The starting design is a 117-residue nanobody that sits against a SPOR domain-containing protein from Methylophaga, covering one face of a helix, a neighboring strand and a short loop. All structures and effects on binding described here are model predictions, and none has been measured. Residues are numbered sequentially along each chain, not by an antibody scheme.

Target sequence: ALAPALAPAPEKAAEQKNEILWVLQLASFGVRDNADALSKELESMGYNPLIEIVKTDKNPIYRVRLQPVADRDKLEKTAKMLSEKLKLSTQILQYQP

Starting design: QVQLVESGGGLVQAGGSLRLSCAASGIDFSKNVMAWYRQDPGKQRALVARIFDASVAGYDDSVKGRFTISRDNAKNTVHLQMNSLKPEDTAVYYCNARNFSLNREYWGQGTQVTVSS

In silico complex, binder last:
């Protein structure tokens, strides 16, 4: 996800090689059905969430997230609105592919 | 058939505590998002707290820090621990179960909580 689309990012010294992206994580679940339930709720509100599956030594973890974005300030406004509507504490994380 | 049976309501003085319980039968409990709603006279039911699983719960701002929702999937029960109660918490409290995969929602009969000053 690259916004703005890249013009010729030359590249410049090693200092700024990648654009930082941010992701809103709504919740992390141990059971897929719960992640699916929250995802369906978000879809009904017009969002396009994704479920990230994190494998562990025991059972997978299912993270419900919005798509990564570059504009952290806009994401903070979305996070506040969704926390209020969903009655969930959400968190903004730096996206790590 | 599906039943959600609330208990634990009653009359309590402000500052006191109550623990509401909801016993569920006839549903696949672990596949339901469980919740407590409350209804003031003349108003619509409002979400108080909901719980997807033991580690993921959400609360209305008016009860954060005072109420705790929990569930026991082995016993098919959900609870609402209500501390530091205020007169404005007076309402009928309803247990709610929702299965998003089956698009089904179930309600209990309600239990009265009355907080006196």
């Amino acid at each position: 996800a690259l916004a703005p689309a890249l013009a010729p990012a030359p590249e410049k010294a090693a200092e700024q090689k990648n654009e930082i992206l941010w992701v809103l994580q709504l919740a992390s679940f141990g059971v897929r059905d719960n992640a699916d339930a929250l995802s369906k709720e978000l879809e009904s509100m017009g969002y396009n969430p994704l479920i990230e599956i994190v494998k562990t030594d025991k059972n997978p973890i299912y993270r419900v997230r919005l798509q990564p974005v570059a504009d952290r300030d806009k994401l903070e406004k979305t996070a506040k609105m969704l926390s209020e509507k969903l009655k969930l504490s959400t968190q903004i994380l730096q996206y790590q592919p | 058939q599906v039943q959600l049976v609330e208990s634990g309501g009653g009359l309590v003085q402000a500052g006191g505590s109550l623990r509401l319980s909801c016993a569920a039968s006839g549903i696949d409990f672990s596949k339901n998002v469980m919740a407590w709603y409350r209804q003031d006279p003349g108003k619509q039911r409002a979400l108080v707290a909901r719980i997807f699983d033991a580690s993921v719960a959400g609360y209305d701002d008016s009860v954060k820090g005072r109420f705790t929702i929990s569930r026991d999937n082995a016993k098919n029960t959900v609870h609402l621990q209500m501390n530091s109660l205020k007169p404005e918490d007076t309402a009928v409290y309803y247990c709610n179960a929702r299965n998003f995969s089956l698009n089904r929602e179930y309600w209990g009969q309600g239990t009265q909580v009355t907080v006196s000053s």

CDR2 supplies much of the interface. Binder F52 rests against target F29, N34 and L38, binder V56 also meets F29, and binder D53 hydrogen-bonds to N34. Binder R50 forms a salt bridge with target E41 and a hydrogen bond to the backbone of target L86. Along the helix, K31 of CDR1 pairs with target D33, and F100 of CDR3 covers target A37. In the loop, target K87 is held by three binder residues: L47 through packing, D60 through a salt bridge and Y59 through a backbone-to-backbone hydrogen bond.

Each round makes a mutation in the template, meaning the best design so far, and is judged against it.

## Round 1: D28I

D28I, in CDR1, is predicted to be beneficial and enters the template. Neither aspartate nor isoleucine makes a lasting contact with the target here, so the contacts do not explain the gain. The backbone hydrogen bond between binder Y59 and target K87 disappears, which suggests that it is dispensable.

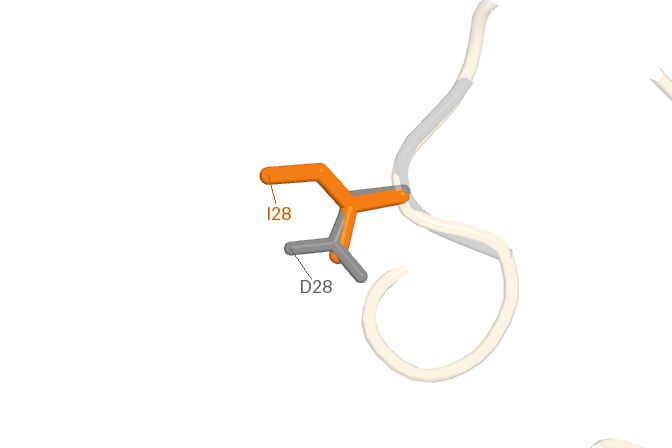
D28I, with the old binder laid onto the new pose and the old side chain in gray, the new in orange; target residues, blue in other close-ups, are too distant to be drawn. The close-ups each come from a single predicted structure, whose polar contacts are dashed; the description keeps to bonds found in a majority of the models.

## Round 2: R50I

R50I, in CDR2, underperforms by a wide margin in silico and is dropped. The arginine pairs with target E41 and both packs against and hydrogen-bonds to target L86, whereas the mutant cannot be placed reliably on the target. Isoleucine is short and uncharged, with no side-chain donor, so it probably cannot replace either polar link.

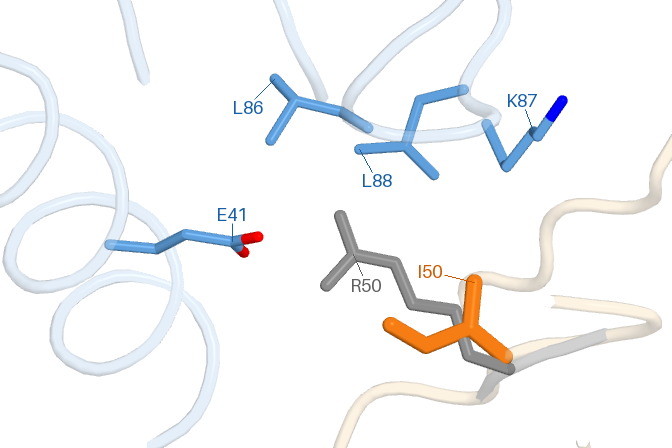
R50I laid onto the earlier design's pose, with target E41, L86, K87 and L88.

## Round 3: F52A

With F52A, in CDR2, the nanobody is much less likely to bind, by the model, and the template keeps F52. The ring contacts target F29, N34, A37, L38 and L88, spanning strand, helix and loop. The alanine variant has no dependable binding mode, plausibly because a methyl group leaves this largely hydrophobic patch unfilled.

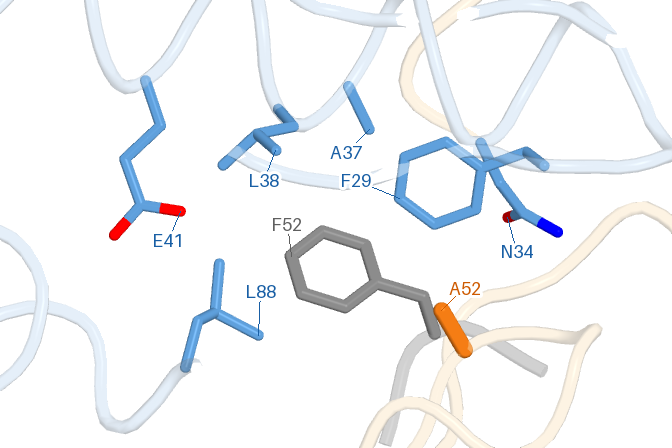
F52A among target F29, N34, A37, L38, E41 and L88.

## Round 4: V56I

V56I, in CDR2, is computed to be unfavorable, so valine stays. Both side chains lie against target F29 on the strand, but in the mutant binder F52 loses its contact with target A37. Space may be limited here, so that even one added carbon shifts the neighboring ring.

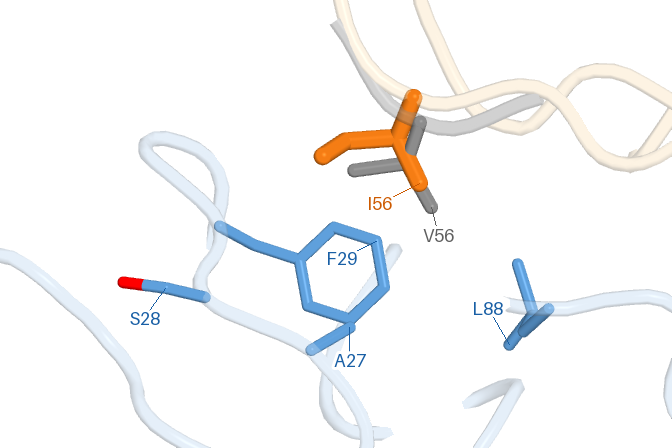
V56I beside target A27, S28, F29 and L88.

## Round 5: S30F

With S30F, in CDR1, predicted affinity decreases, and the mutation is not kept. Serine only grazes target N34, and phenylalanine does no more than graze target D33 and N34. Binder F52 and Y59 gain backbone hydrogen bonds to target N34 and K87, respectively, while binder L47 and R50 lose their packing against target K87 and L86. These mixed changes give no clear cause, though the ring seems to find little to bury against at this polar edge.

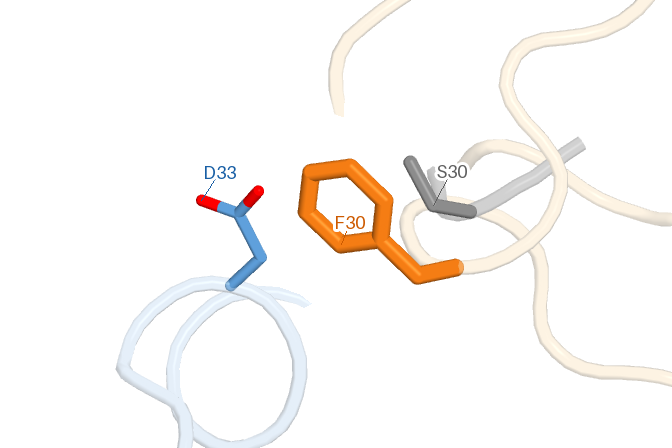
S30F near target D33.

## Round 6: Y59R

Y59R, in CDR2, is predicted to be neutral, and the template is unchanged. Tyrosine makes only marginal contact with target K87, and arginine makes no persistent contact at all. The mutant also adopts a different pose, so the tie says little about how arginine would suit the original arrangement.

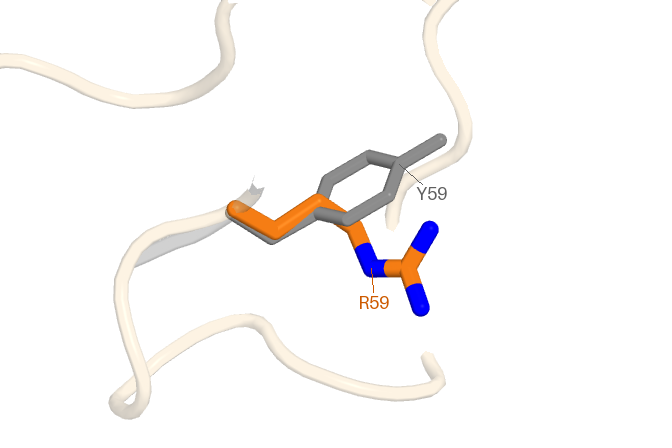
Y59R, with the old binder laid onto the new pose and no target residue near enough to draw.

## Round 7: V56F

V56F, in CDR2, is computed to be strongly unfavorable and is discarded. Valine fits against target F29, but with phenylalanine the model finds no convincing complex. Although two aromatic rings can pack well, this result and V56I together suggest a tight space in which the penalty grows with side-chain size.

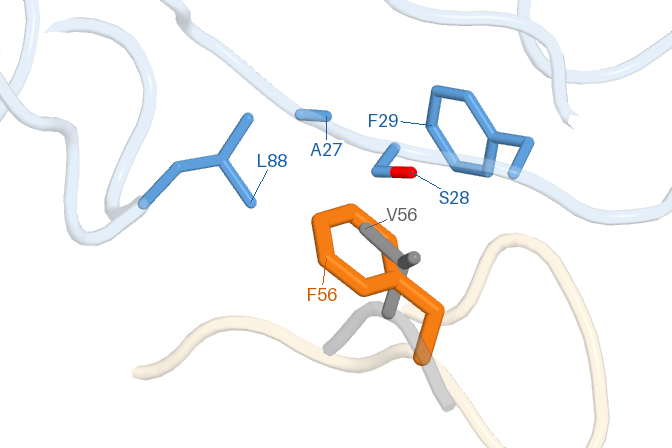
V56F with target A27, S28, F29 and L88.

## Round 8: F52G

F52G, in CDR2, is predicted to be highly deleterious, and phenylalanine is retained. Glycine removes the whole side chain that meets target F29, N34, A37, L38 and L88, and no reliable pose remains. As with alanine, lost hydrophobic packing is the likely cause, perhaps compounded by a more flexible backbone.

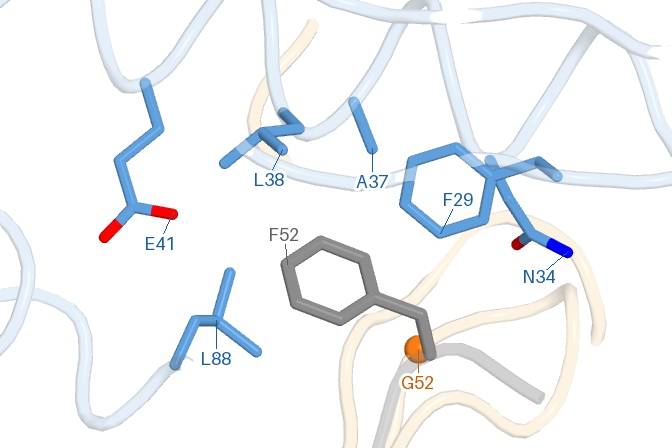
F52G laid onto the earlier design's pose, with target F29, N34, A37, L38, E41 and L88.

## Round 9: S101L

S101L, in CDR3, outperforms the template in silico and is carried forward alongside D28I. Serine scarcely reaches target K40, whereas leucine packs against both D36 and K40, one turn apart on the target helix. Those residues are charged, but their methylene groups offer nonpolar surface, and covering it probably accounts for the gain. The improvement comes even though binder F52 loses contact with target A37.

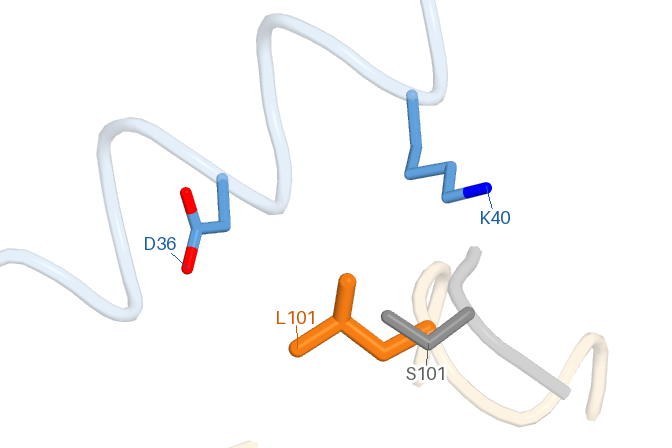
S101L beside target D36 and K40.

## Round 10: A57G

With A57G, in CDR2, predicted affinity decreases sharply, so the template stands. Alanine only brushes target K87 and L88, yet the glycine variant has no well-defined placement. Such light contacts hardly explain so large an effect. Glycine may instead loosen the backbone that positions the rest of CDR2.

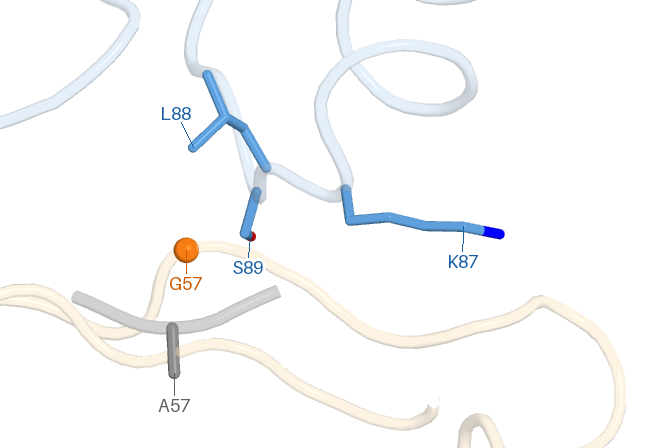
A57G near target K87, L88 and S89.

## Round 11: F100L

F100L, in CDR3, makes the design far less likely to bind, by the model, and is set aside. Leucine contacts the same target residues as phenylalanine, A37 and E41, but neighboring binder L101 no longer packs against target K40. The broad, flat ring may cover the helix more fully and help to position its neighbor, which hydrophobicity alone would not ensure.

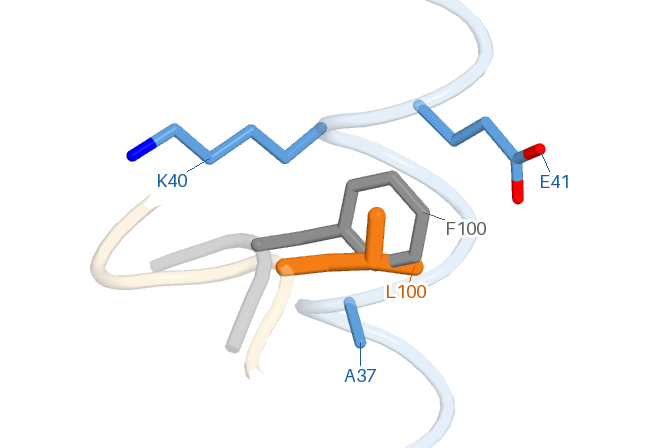
F100L with target A37, K40 and E41.

## Round 12: D53Y

D53Y, in CDR2, greatly underperforms in silico, and aspartate remains. Its hydrogen bond to target N34 gives way to one made through the backbone, and binder F52 loses contact with target L88. A compact carboxylate is a good partner for an asparagine amide, while the bulky phenol may disturb the seating of the adjacent ring.

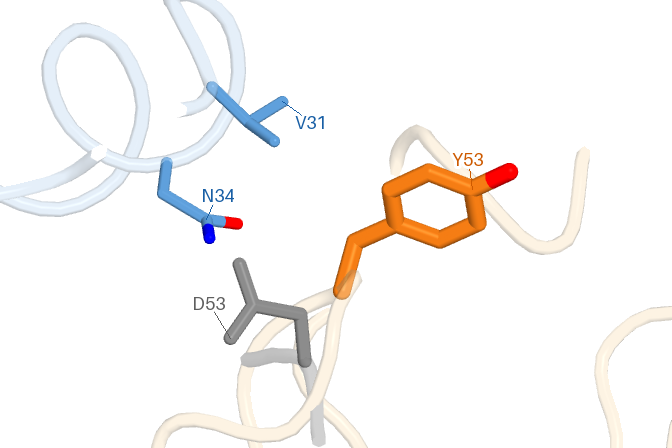
D53Y, with the old binder laid onto the new pose, near target V31 and N34.

## Round 13: F52Y

F52Y, in CDR2, is computed to be very unfavorable and is not adopted. Tyrosine keeps the contacts with target F29, N34, L38 and L88 and adds a hydrogen bond to target E41, while binder R50 stops packing against target L86. The new bond may not repay the cost of stripping water from the hydroxyl, or it may interfere with the pairing of binder R50 and target E41.

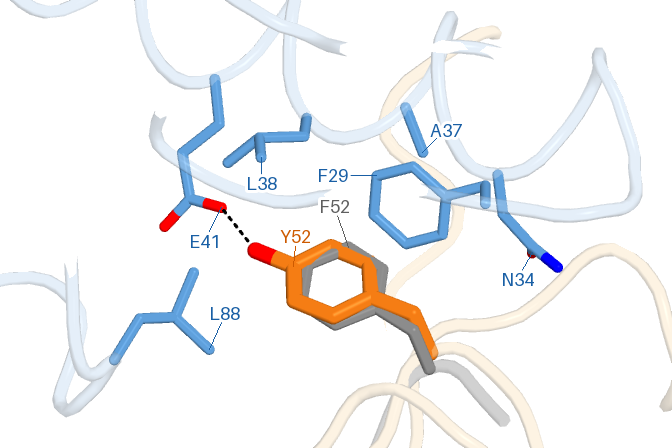
F52Y among target F29, N34, A37, L38, E41 and L88.

## Round 14: V33S

V33S, in CDR1, is predicted to be strongly deleterious, and the template keeps valine. A faint contact with target A37 vanishes, as does the packing of binder R50 against target L86 and of binder F52 against target L88. Valine may therefore act mainly as a hydrophobic support for these CDR2 side chains, a role that small, polar serine would fill poorly.

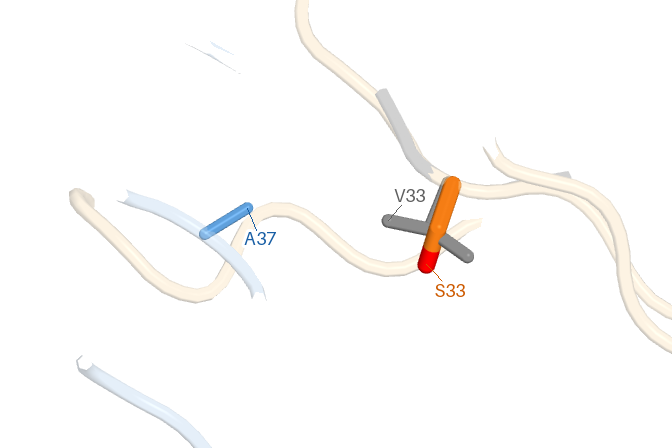
V33S near target A37.

## Round 15: A57K

With A57K, in CDR2, predicted affinity increases, and the mutation joins D28I and S101L in the template. Like alanine, lysine only skims target K87 and L88, and no new salt bridge appears, so the contacts leave the gain unexplained. Binder R50 loses its packing against target L86 here too, which argues against that loss alone causing the declines in rounds 5, 13 and 14.

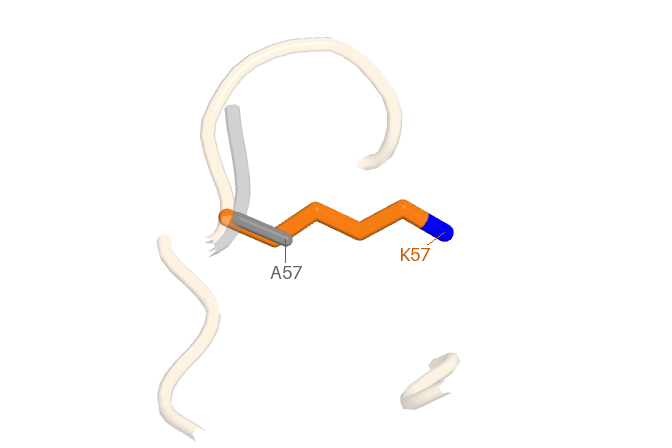
A57K, with no target residue close enough to be drawn.

## Round 16: L101Y

L101Y, in CDR3, underperforms heavily in silico, so leucine is kept. Tyrosine still lies against target D36 and K40 and adds a hydrogen bond to D36, but binder F100 loses contact with target A37. The larger ring may displace its neighbor from the helix, at a cost that the extra bond does not offset.

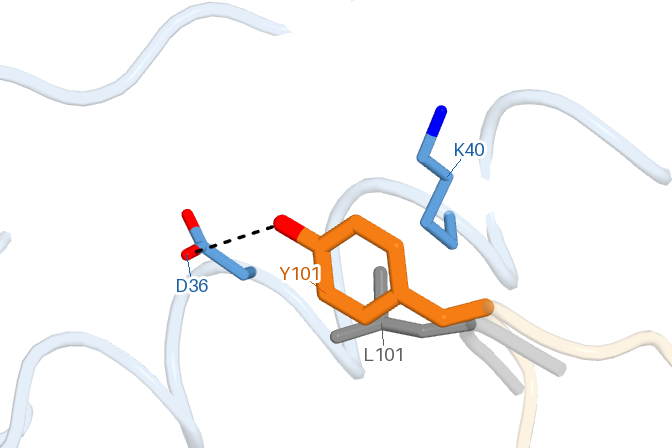
L101Y beside target D36 and K40.

## Round 17: F52L

F52L, in CDR2, leaves the nanobody much less likely to bind, by the model, and is rejected. In the current template, phenylalanine touches target F29, N34, A37, L38 and L88, while the leucine variant yields no trustworthy pose. Taken with the alanine, glycine and tyrosine results, this suggests that the site needs both the shape of a phenyl ring and its nonpolar tip.

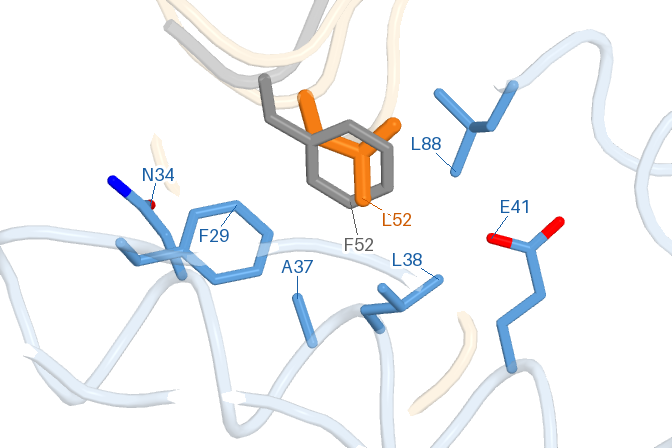
F52L among target F29, N34, A37, L38, E41 and L88.

## The final design and the target's preferences

The best design is D28I/A57K/S101L. It far outperforms the starting design in silico, and its interface is predicted with confidence.

Final design: QVQLVESGGGLVQAGGSLRLSCAASGIIFSKNVMAWYRQDPGKQRALVARIFDASVKGYDDSVKGRFTISRDNAKNTVHLQMNSLKPEDTAVYYCNARNFLLNREYWGQGTQVTVSS

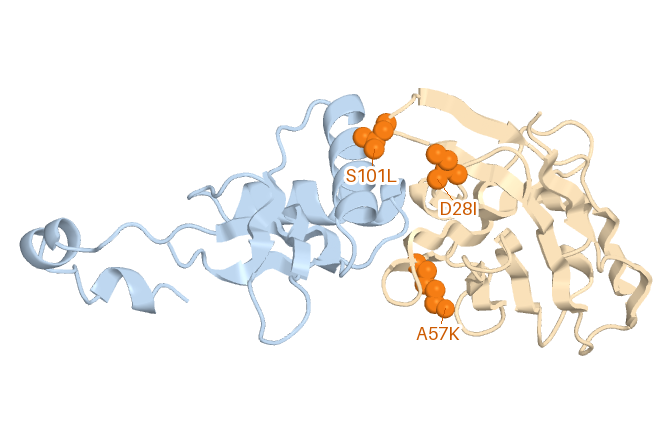
The whole final complex, with the target in pale blue, the binder in pale orange and the side chains of D28I/A57K/S101L as orange spheres.

The predictions favor an interface centered on phenylalanine at binder position 52, set against target F29, N34, A37, L38 and L88. Beside it, a compact valine at 56 covers target A27, F29 and L88. Along the helix, they favor an aromatic ring at binder position 100 over target A37 and E41, and a medium-sized aliphatic side chain at 101 against target D36 and K40.

Polar contacts surround this core. Arginine is preferred at binder position 50, where it reaches target E41 and the L86 backbone, and aspartate at 53, where it bonds to target N34. Binder K31 keeps its salt bridge with target D33, and binder L47 and D60 still hold target K87, although none of these three is varied. Binder I28 and K57 are also favored, for reasons the contacts do not reveal.

The predictions argue against shrinking or hydroxylating binder F52, enlarging V56, making R50 or F100 aliphatic, or placing bulky aromatics at 30, 53 or 101. They also disfavor trimming binder V33 to serine or position 57 to glycine, however little those residues touch the target. At positions 52 and 101, a well-fitted nonpolar side chain is computed to be worth more than an added hydrogen bond.